# Tuning a helical minibinder against GrpE

The binder covers a helical surface of the nucleotide exchange factor GrpE from Bifidobacterium, where a strip of leucine, isoleucine and aromatic side chains runs between charged and polar residues.

Target sequence: MTTSMSTPTTQPAGNAGVTTDDAARILAGLNQLTDLFRRRLLDDKAKAQAIDALSAAADAQRLAPLCREFALLLDRLAAYRGDDADARDFVASIGDEILAILAHYGFEPIASPKTFDPTTQRIVGVSGKPPKDVNGAAGVPDNTVVAVRRAGYRLGGTVIRPEEVIVYRSARTPAEADGKSEDAAGSAS

Starting binder, 64 residues: SERMIKIGKNIILEIFSMVREKAGEEFAKEFLKELRKVFRKYFEVIGDEEVEKAIEELFDKLIS

The predicted pose of the binder on its target:
């Protein structure tokens, strides 16, 4: 059962000036030219992609001042403390939907890492008390984030406002923690 | 430019539509007055009169 020869490849007899060796050389040359054109096409594609990425980054930087103002609006919505639980849920839902709309343009909240990350977070306070869900301070590293004071945001991968955090630090000597001498001495310079 | 105008208008219309769906047209118009303050601070930073004019016209239309 040998039925694998389903495609006849009969060459026209009229090509008197082209030998089999000549045809092979022509095909090899065409393959080389095709490879050169494919490489050039791929290089042009990469250049176009790089230009598009630079244009998107420039557009994101033009949007950054607007996104910083939206961050302040989102802060106000998050700070709502009405007595009505339905009103609180409603205000929260508006904030979430605004984030979803702005996410289309690359606006994203910072993910709130528990270990302090200076590329996305800024320390605005220090606590001597460990996180509430840990028995005592044993095993809690210094600079563990214990609270987020203000949300942070990035736009197109760039941090436009860092997350403001309070971190844990183990207890210090009481003399170094005495704010009395710091108030009197520090302001003279 | 035309791109900043298009983006700004799309953001405003999507927010207006979302708030109107959740809470009705009267509340959505009041919410747009707060949103307008966000864009007015943006205009102060950018200083682009074409963007400001186009966006303010949209706010006027939606709030009236």
């Amino acid at each position: 059962m040998t039925t694998s020869m389903s495609t006849p490849t009969t060459q026209p007899a009229g090509n008197a000036g082209v030998t089999t060796d000549d045809a092979a050389r022509i095909l090899a040359g065409l393959n080389q030219l095709t490879d050169l054109f494919r490489r050039r096409l791929l290089d042009d594609k990469a250049k176009a992609q790089a230009i598009d990425a630079l244009s998107a980054a420039a557009d994101a930087q033009r949007l950054a001042p607007l996104c910083r103002e939206f961050a302040l609006l989102l802060d106000r919505l998050a700070a709502y403390r009405g007595d009505d639980a339905d009103a609180r849920d409603f205000v929260a839902s508006i904030g979430d939907e605004i984030l979803a709309i702005l996410a289309h343009y690359g606006f994203e909240p910072i993910a709130s890492p528990k270990t302090f990350d200076p590329t996305t977070q800024r320390i605005v306070g220090v606590s001597g008390k460990p996180p509430k869900d840990v028995n005592g301070a044993a095993g809690v590293p210094d600079n563990t984030v214990v609270a987020v004071r203000r949300a942070g945001y990035r736009l197109g991968g760039t941090v436009i406002r860092p997350e403001e955090v309070i971190v844990y630090r183990s207890a210090r000597t009481p003399a170094e923690a005495d704010g009395k001498s710091e108030d009197a001495a520090g302001s003279a310079s | 430019s035309e791109r900043m105008i298009k983006i700004g208008k799309n953001i405003i219309l999507e927010i207006f539509s979302m708030v109107r769906e959740k809470a009705g047209e009267e509340f959505a118009k009041e919410f747009l007055k707060e949103l307008r303050k966000v864009f007015r601070k943006y205009f102060e930073v950018i200083g682009d009169e074409e963007v400001e004019k186009a966006i303010e016209e949209l706010f006027d239309k939606l709030i009236s």

The binder's first helix follows the target from Asp59, past Tyr105 and Ile98, to Phe90. Its second helix covers target Pro65, Leu66, Phe70 and Leu73, while the third lies largely outside the interface.

All structures and effects described here come from computational prediction rather than measurement. Each mutant is compared with the reference, the best design up to that point.

## 1. E34R

Glu34, in the binder's second helix, forms a salt bridge with target Arg76. With arginine in its place, predicted affinity is lower, and the starting design remains the reference. The mutant cannot be placed reliably on the target, but repulsion between the arginines is a plausible cause.

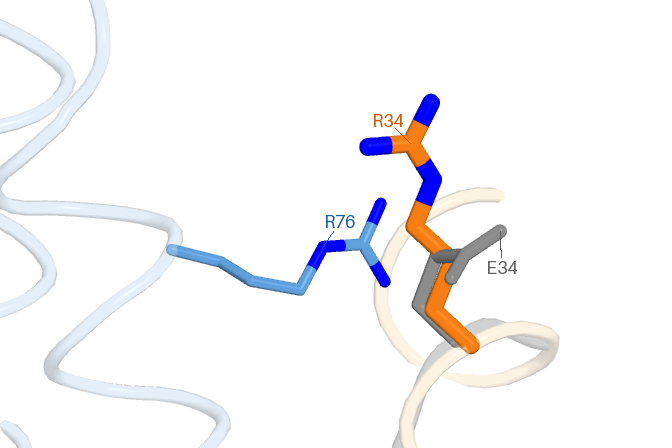
E34R overlaid on the earlier pose near target Arg76, with the old side chain gray, the new one orange and the target residue blue. Here and below, any dashes link polar atoms that lie close in one sampled model; some don't hold up in repeat predictions, and the text doesn't count them.

## 2. E2S

Near the start of the first helix, binder Glu2 has no lasting contact with the target. The serine mutant scores above the reference and replaces it. Ser2 has no steady partner either, so the contacts do not explain the gain.

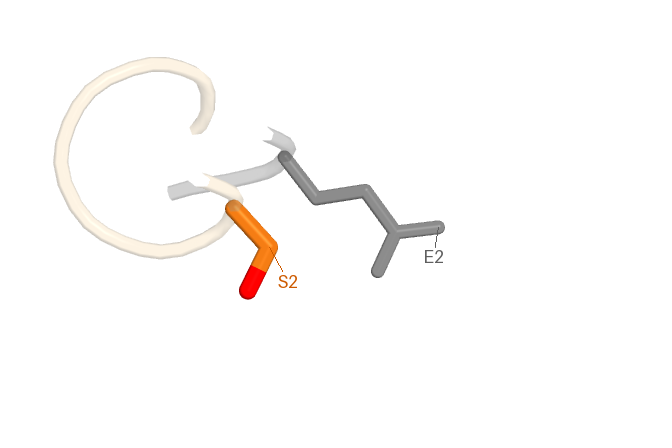
E2S, with no target residue near enough to draw.

## 3. I63L

Binder Ile63 lies in the third helix, without a steady target partner. Leucine leaves computed binding about the same and is not kept. It also stays off the interface, which probably makes this exchange of isomers easy to tolerate.

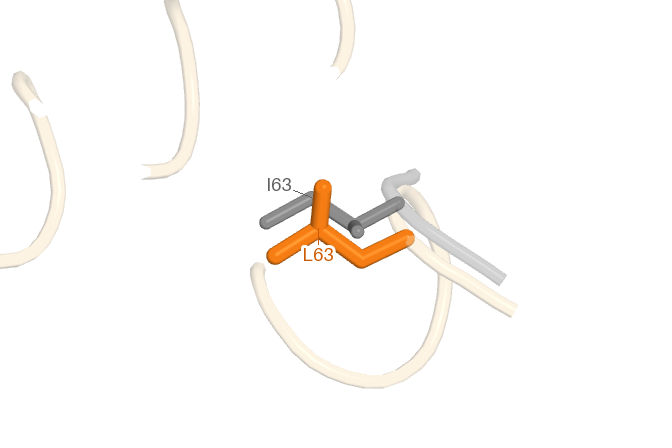
I63L, with no target residue in drawing range.

## 4. E14L

Glu14, in the binder's first helix, rests against target Ile101. The leucine mutant is a far poorer predicted binder and is discarded. Its placement is too uncertain to assign contacts. Although leucine seems a natural partner for isoleucine, this position may be partly exposed to water and need a polar tip.

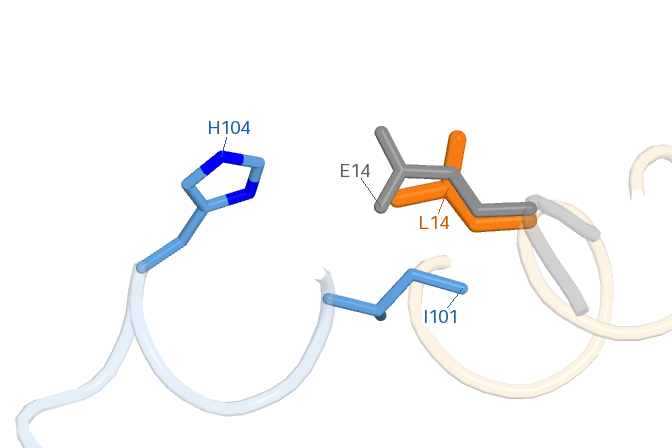
E14L beside target Ile101 and His104.

## 5. V51I

From the third helix, binder Val51 only grazes target Arg62. Computed binding goes up sharply with isoleucine, and V51I joins E2S in the reference. Contact with Arg62 remains marginal and does not account for the gain. The extra carbon may instead improve packing within the binder.

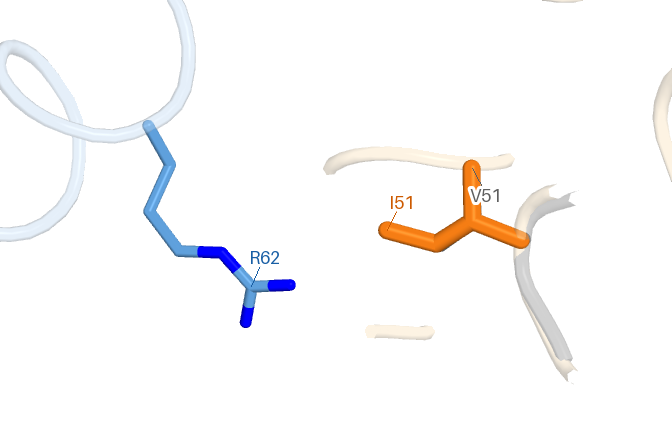
V51I beside target Arg62.

## 6. D48A

Asp48, in a binder loop, makes a salt bridge with target Arg62. Mutation to alanine is computed to be strongly unfavorable, so aspartate stays. Ala48 has no lasting target contact, and loss of the charge pair is the likely cause, although aspartate may also help shape the loop.

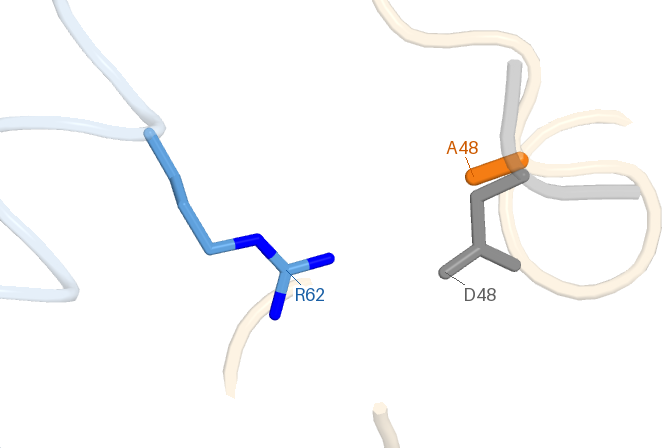
D48A near target Arg62.

## 7. M18Y

Met18, in the binder's first helix, lies against target Ile94 and Glu97. Predicted affinity is higher with tyrosine, and the mutation enters the reference.

Tyr18 keeps those partners and also meets target Ser93, forming a hydrogen bond with it. Binder Val19 now reaches target Ile94, while binder Lys22 gives up its contact and hydrogen bond with Ser93, and binder Phe31 leaves target Ile98. Tyrosine probably suits this mixed surface by offering both a broad ring for packing and a hydroxyl for hydrogen bonding.

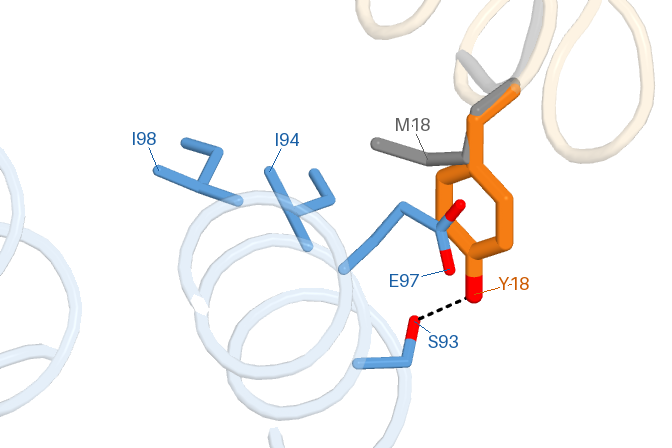
M18Y among target Ser93, Ile94, Glu97 and Ile98.

## 8. F39L

In the second helix, binder Phe39 presses against target Leu66 and Phe70. The leucine mutant scores far below the reference and is dropped. Leu39 retains Leu66 but loses Phe70. Binder Val38 also loses Phe70, and binder Val19 leaves target Ile94. New contacts from binder Met4 to target Leu63 and binder Ile11 to target Ile101 apparently cannot compensate, suggesting that the center of the interface needs the ring's bulk.

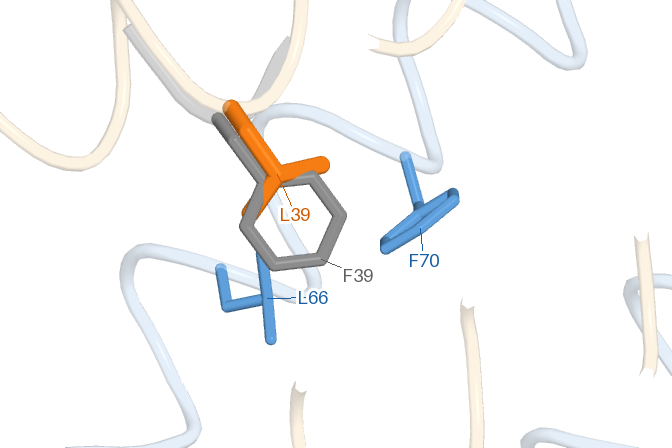
F39L facing target Leu66 and Phe70.

## 9. N10D

Asn10, in the binder's first helix, forms a hydrogen bond with target Tyr105. Aspartate makes little difference to predicted affinity, and asparagine is retained. Asp10 merely brushes Tyr105, so the hydrogen bond seems to contribute little.

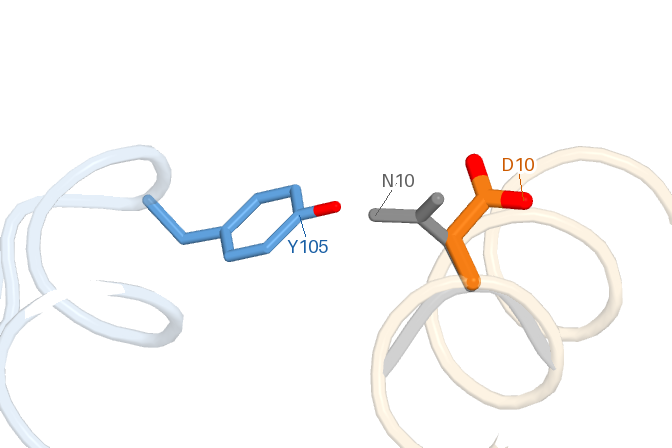
N10D beside target Tyr105.

## 10. I11L

Binder Ile11, in the first helix, nestles among target Phe70, Leu102 and Tyr105. With leucine, computed binding goes down steeply, and the reference stands. Leu11 has the same partners, while binder Met4 gains target Leu63 and binder Val19 loses target Ile94. These changes hardly explain so large an effect, but the site may need the particular shape of isoleucine, which branches closer to the backbone.

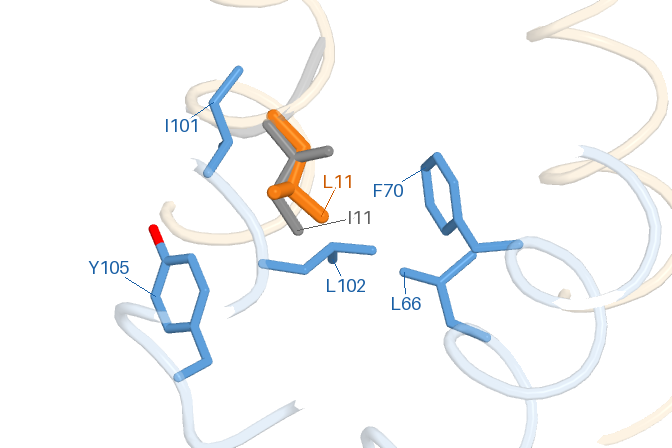
I11L among target Leu66, Phe70, Ile101, Leu102 and Tyr105.

## 11. E14Q

Binder Glu14, which leans on target Ile101, now becomes glutamine. The mutant scores about level with the reference and is not adopted. Gln14 preserves the Ile101 contact. Taken with E14L, this suggests that a long polar side chain matters here more than a negative charge.

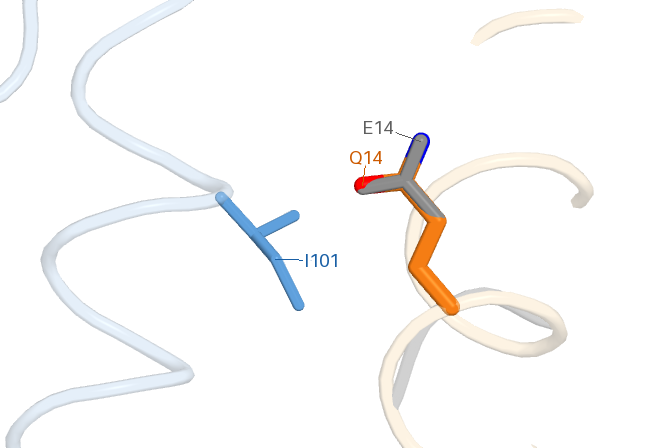
E14Q beside target Ile101.

## 12. V19S

Val19, in the binder's first helix, contacts target Ile94. Serine gives a poorer predicted binder, so valine stays. Ser19 scarcely reaches Ile94, although binder Met4 and Phe31 gain contacts with target Leu63 and Ile98, respectively. A small polar side chain probably covers the nonpolar Ile94 less well.

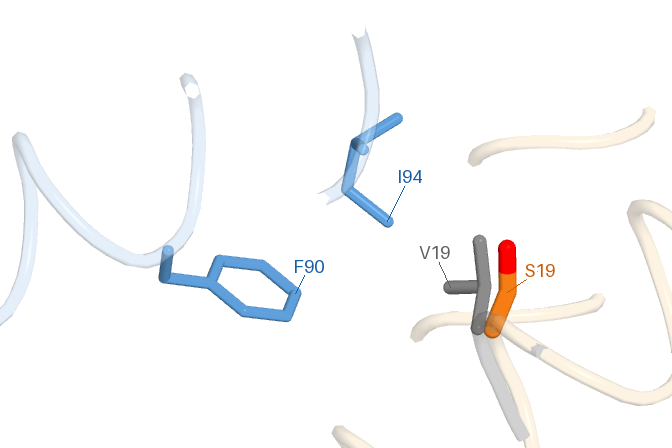
V19S near target Phe90 and Ile94.

## 13. Y18D

Binder Tyr18 lies across target Ser93, Ile94 and Glu97, with a hydrogen bond to the serine. Predicted affinity is much lower with aspartate, and tyrosine is kept. Asp18 loses Ser93 and Ile94 and brings its negative charge against Glu97. Lost packing and repulsion probably act together, since both methionine and tyrosine are larger and uncharged.

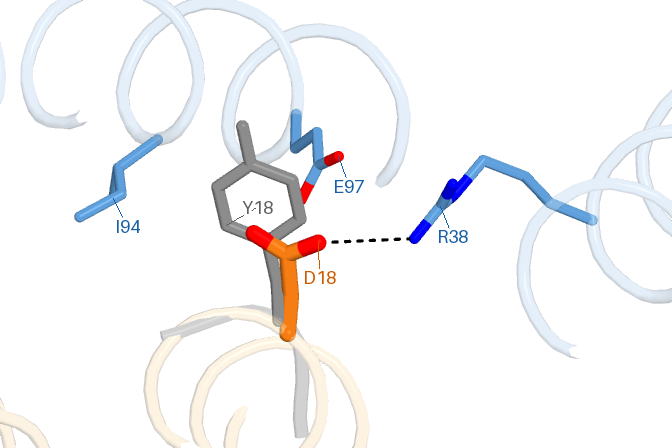
Y18D with the old binder overlaid on the new pose, showing target Arg38, Ile94 and Glu97.

## 14. V38N

Val38, in the binder's second helix, sits against target Glu69, Phe70 and Leu73. Asparagine is computed to be highly unfavorable and is not carried forward. Asn38 trades that packing for a hydrogen bond to the Glu69 backbone, the binder shifts, and its Val19 loses target Ile94. A polar amide appears to be a poor substitute for hydrophobic contact here.

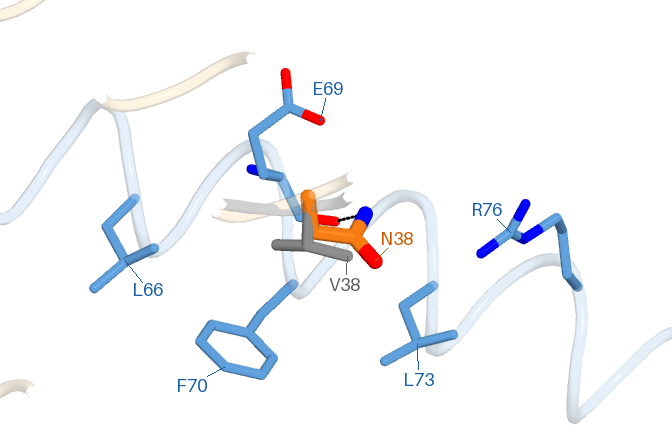
V38N among target Leu66, Glu69, Phe70, Leu73 and Arg76.

## 15. V45E

Late in the second helix, binder Val45 touches target Pro65. Computed binding is essentially unchanged by glutamate, and the reference keeps valine. Glu45 still meets Pro65 but comes near the like charge of target Glu69. Water at this edge of the interface may soften the repulsion.

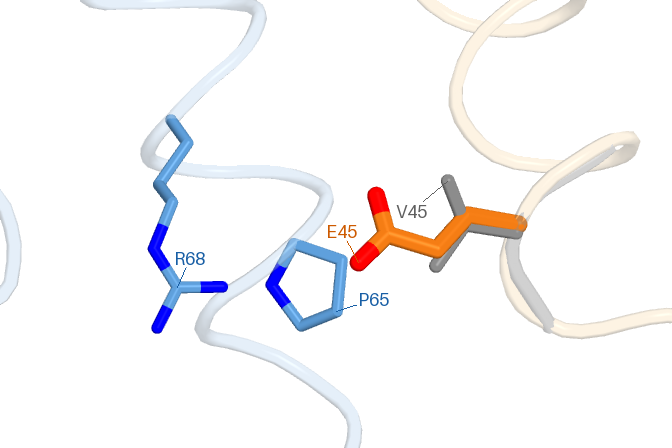
V45E near target Pro65 and Arg68.

## 16. I51Y

Binder Ile51 makes only glancing contact with target Arg62. The tyrosine mutant is a comparable predicted binder, so isoleucine remains. Tyr51 lightly touches target Leu66 instead. Both residues fare better than valine with little target contact, which hints that added bulk helps the binder's own structure.

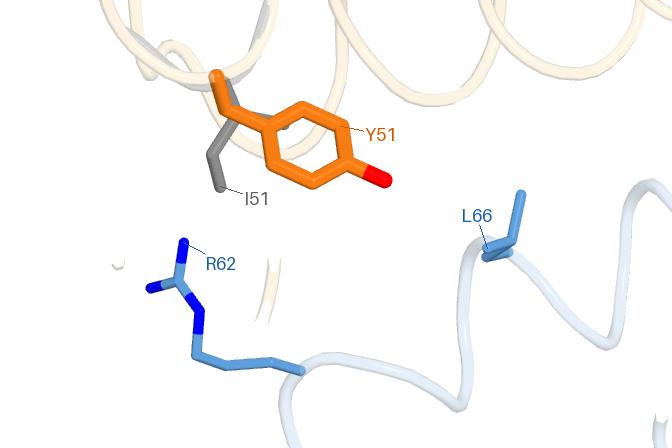
I51Y near target Arg62 and Leu66.

## 17. L35V

Leu35, in the binder's second helix, rests on target Phe70. Predicted affinity holds about steady with valine, which is not adopted. Val35 still reaches Phe70, and binder Met4, Ile11 and Phe31 gain target Leu63, Ile101 and Leu77, respectively. Such adjustments may offset the smaller side chain.

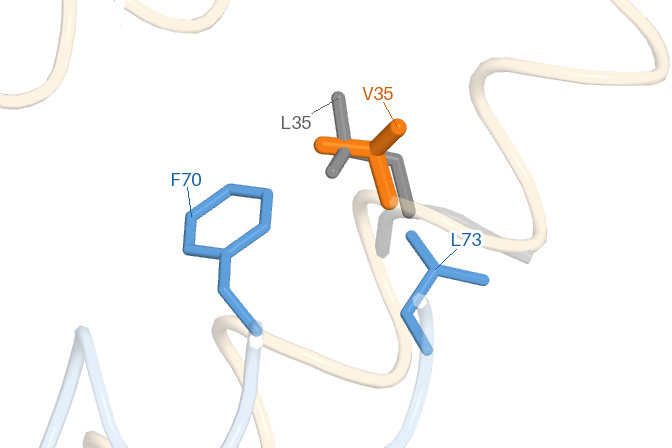
L35V facing target Phe70 and Leu73.

## 18. V38I

Binder Val38, in contact with target Glu69, Phe70 and Leu73, now becomes isoleucine. The mutant scores on a par with the reference, and valine is kept. Ile38 holds the same partners, although binder Val19 loses target Ile94. Together with V38N, this suggests a site that needs a hydrophobic side chain but gains nothing from an extra carbon.

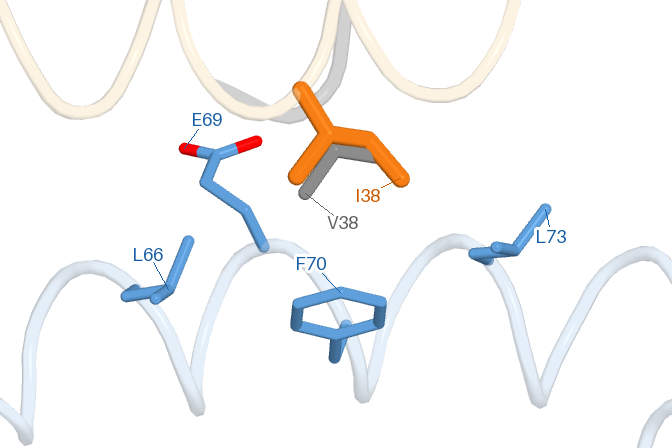
V38I among target Leu66, Glu69, Phe70 and Leu73.

## What this surface wants from a binder

The best design carries E2S, M18Y and V51I. Its predicted affinity is far higher than that of the starting design, and its interface is modelled with confidence.

Final sequence: SSRMIKIGKNIILEIFSYVREKAGEEFAKEFLKELRKVFRKYFEVIGDEEIEKAIEELFDKLIS

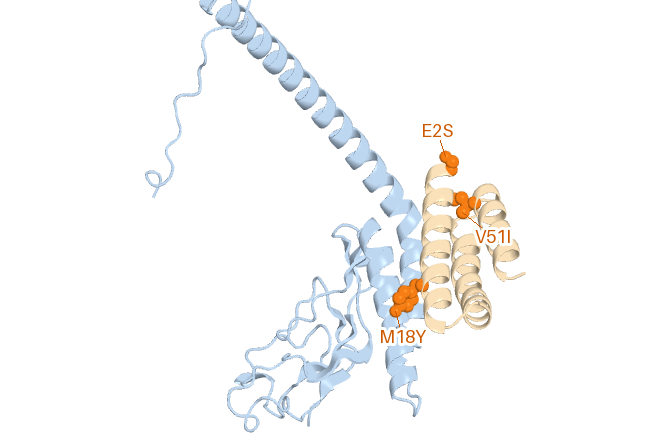
The final complex, with the target pale blue, the binder pale orange and the side chains changed by E2S, M18Y and V51I as orange spheres.

The predictions favor a closely fitted hydrophobic center around target Phe70, with isoleucine at binder position 11, phenylalanine at 39, and valine or isoleucine at 38. Position 35 accepts either leucine or valine. Near target Ser93 and Ile94, they favor tyrosine at binder position 18 and a nonpolar neighbor such as Val19.

Around this center, the preferred binder has a long polar residue at 14 and an aspartate at 48 facing target Arg62. Glutamate is preferred to arginine at binder position 34, although its initial salt bridge to target Arg76 is not among the final contacts. Binder Ser2 and a residue larger than valine at 51 also raise computed binding, for reasons the contacts do not reveal.

The predictions argue against small polar residues at binder positions 19 and 38, aspartate at 18 beside target Glu97, and removal of the charge at 48. They also disfavor leucine at 11, 14 and 39, so a hydrophobic side chain alone does not ensure a good fit to this surface.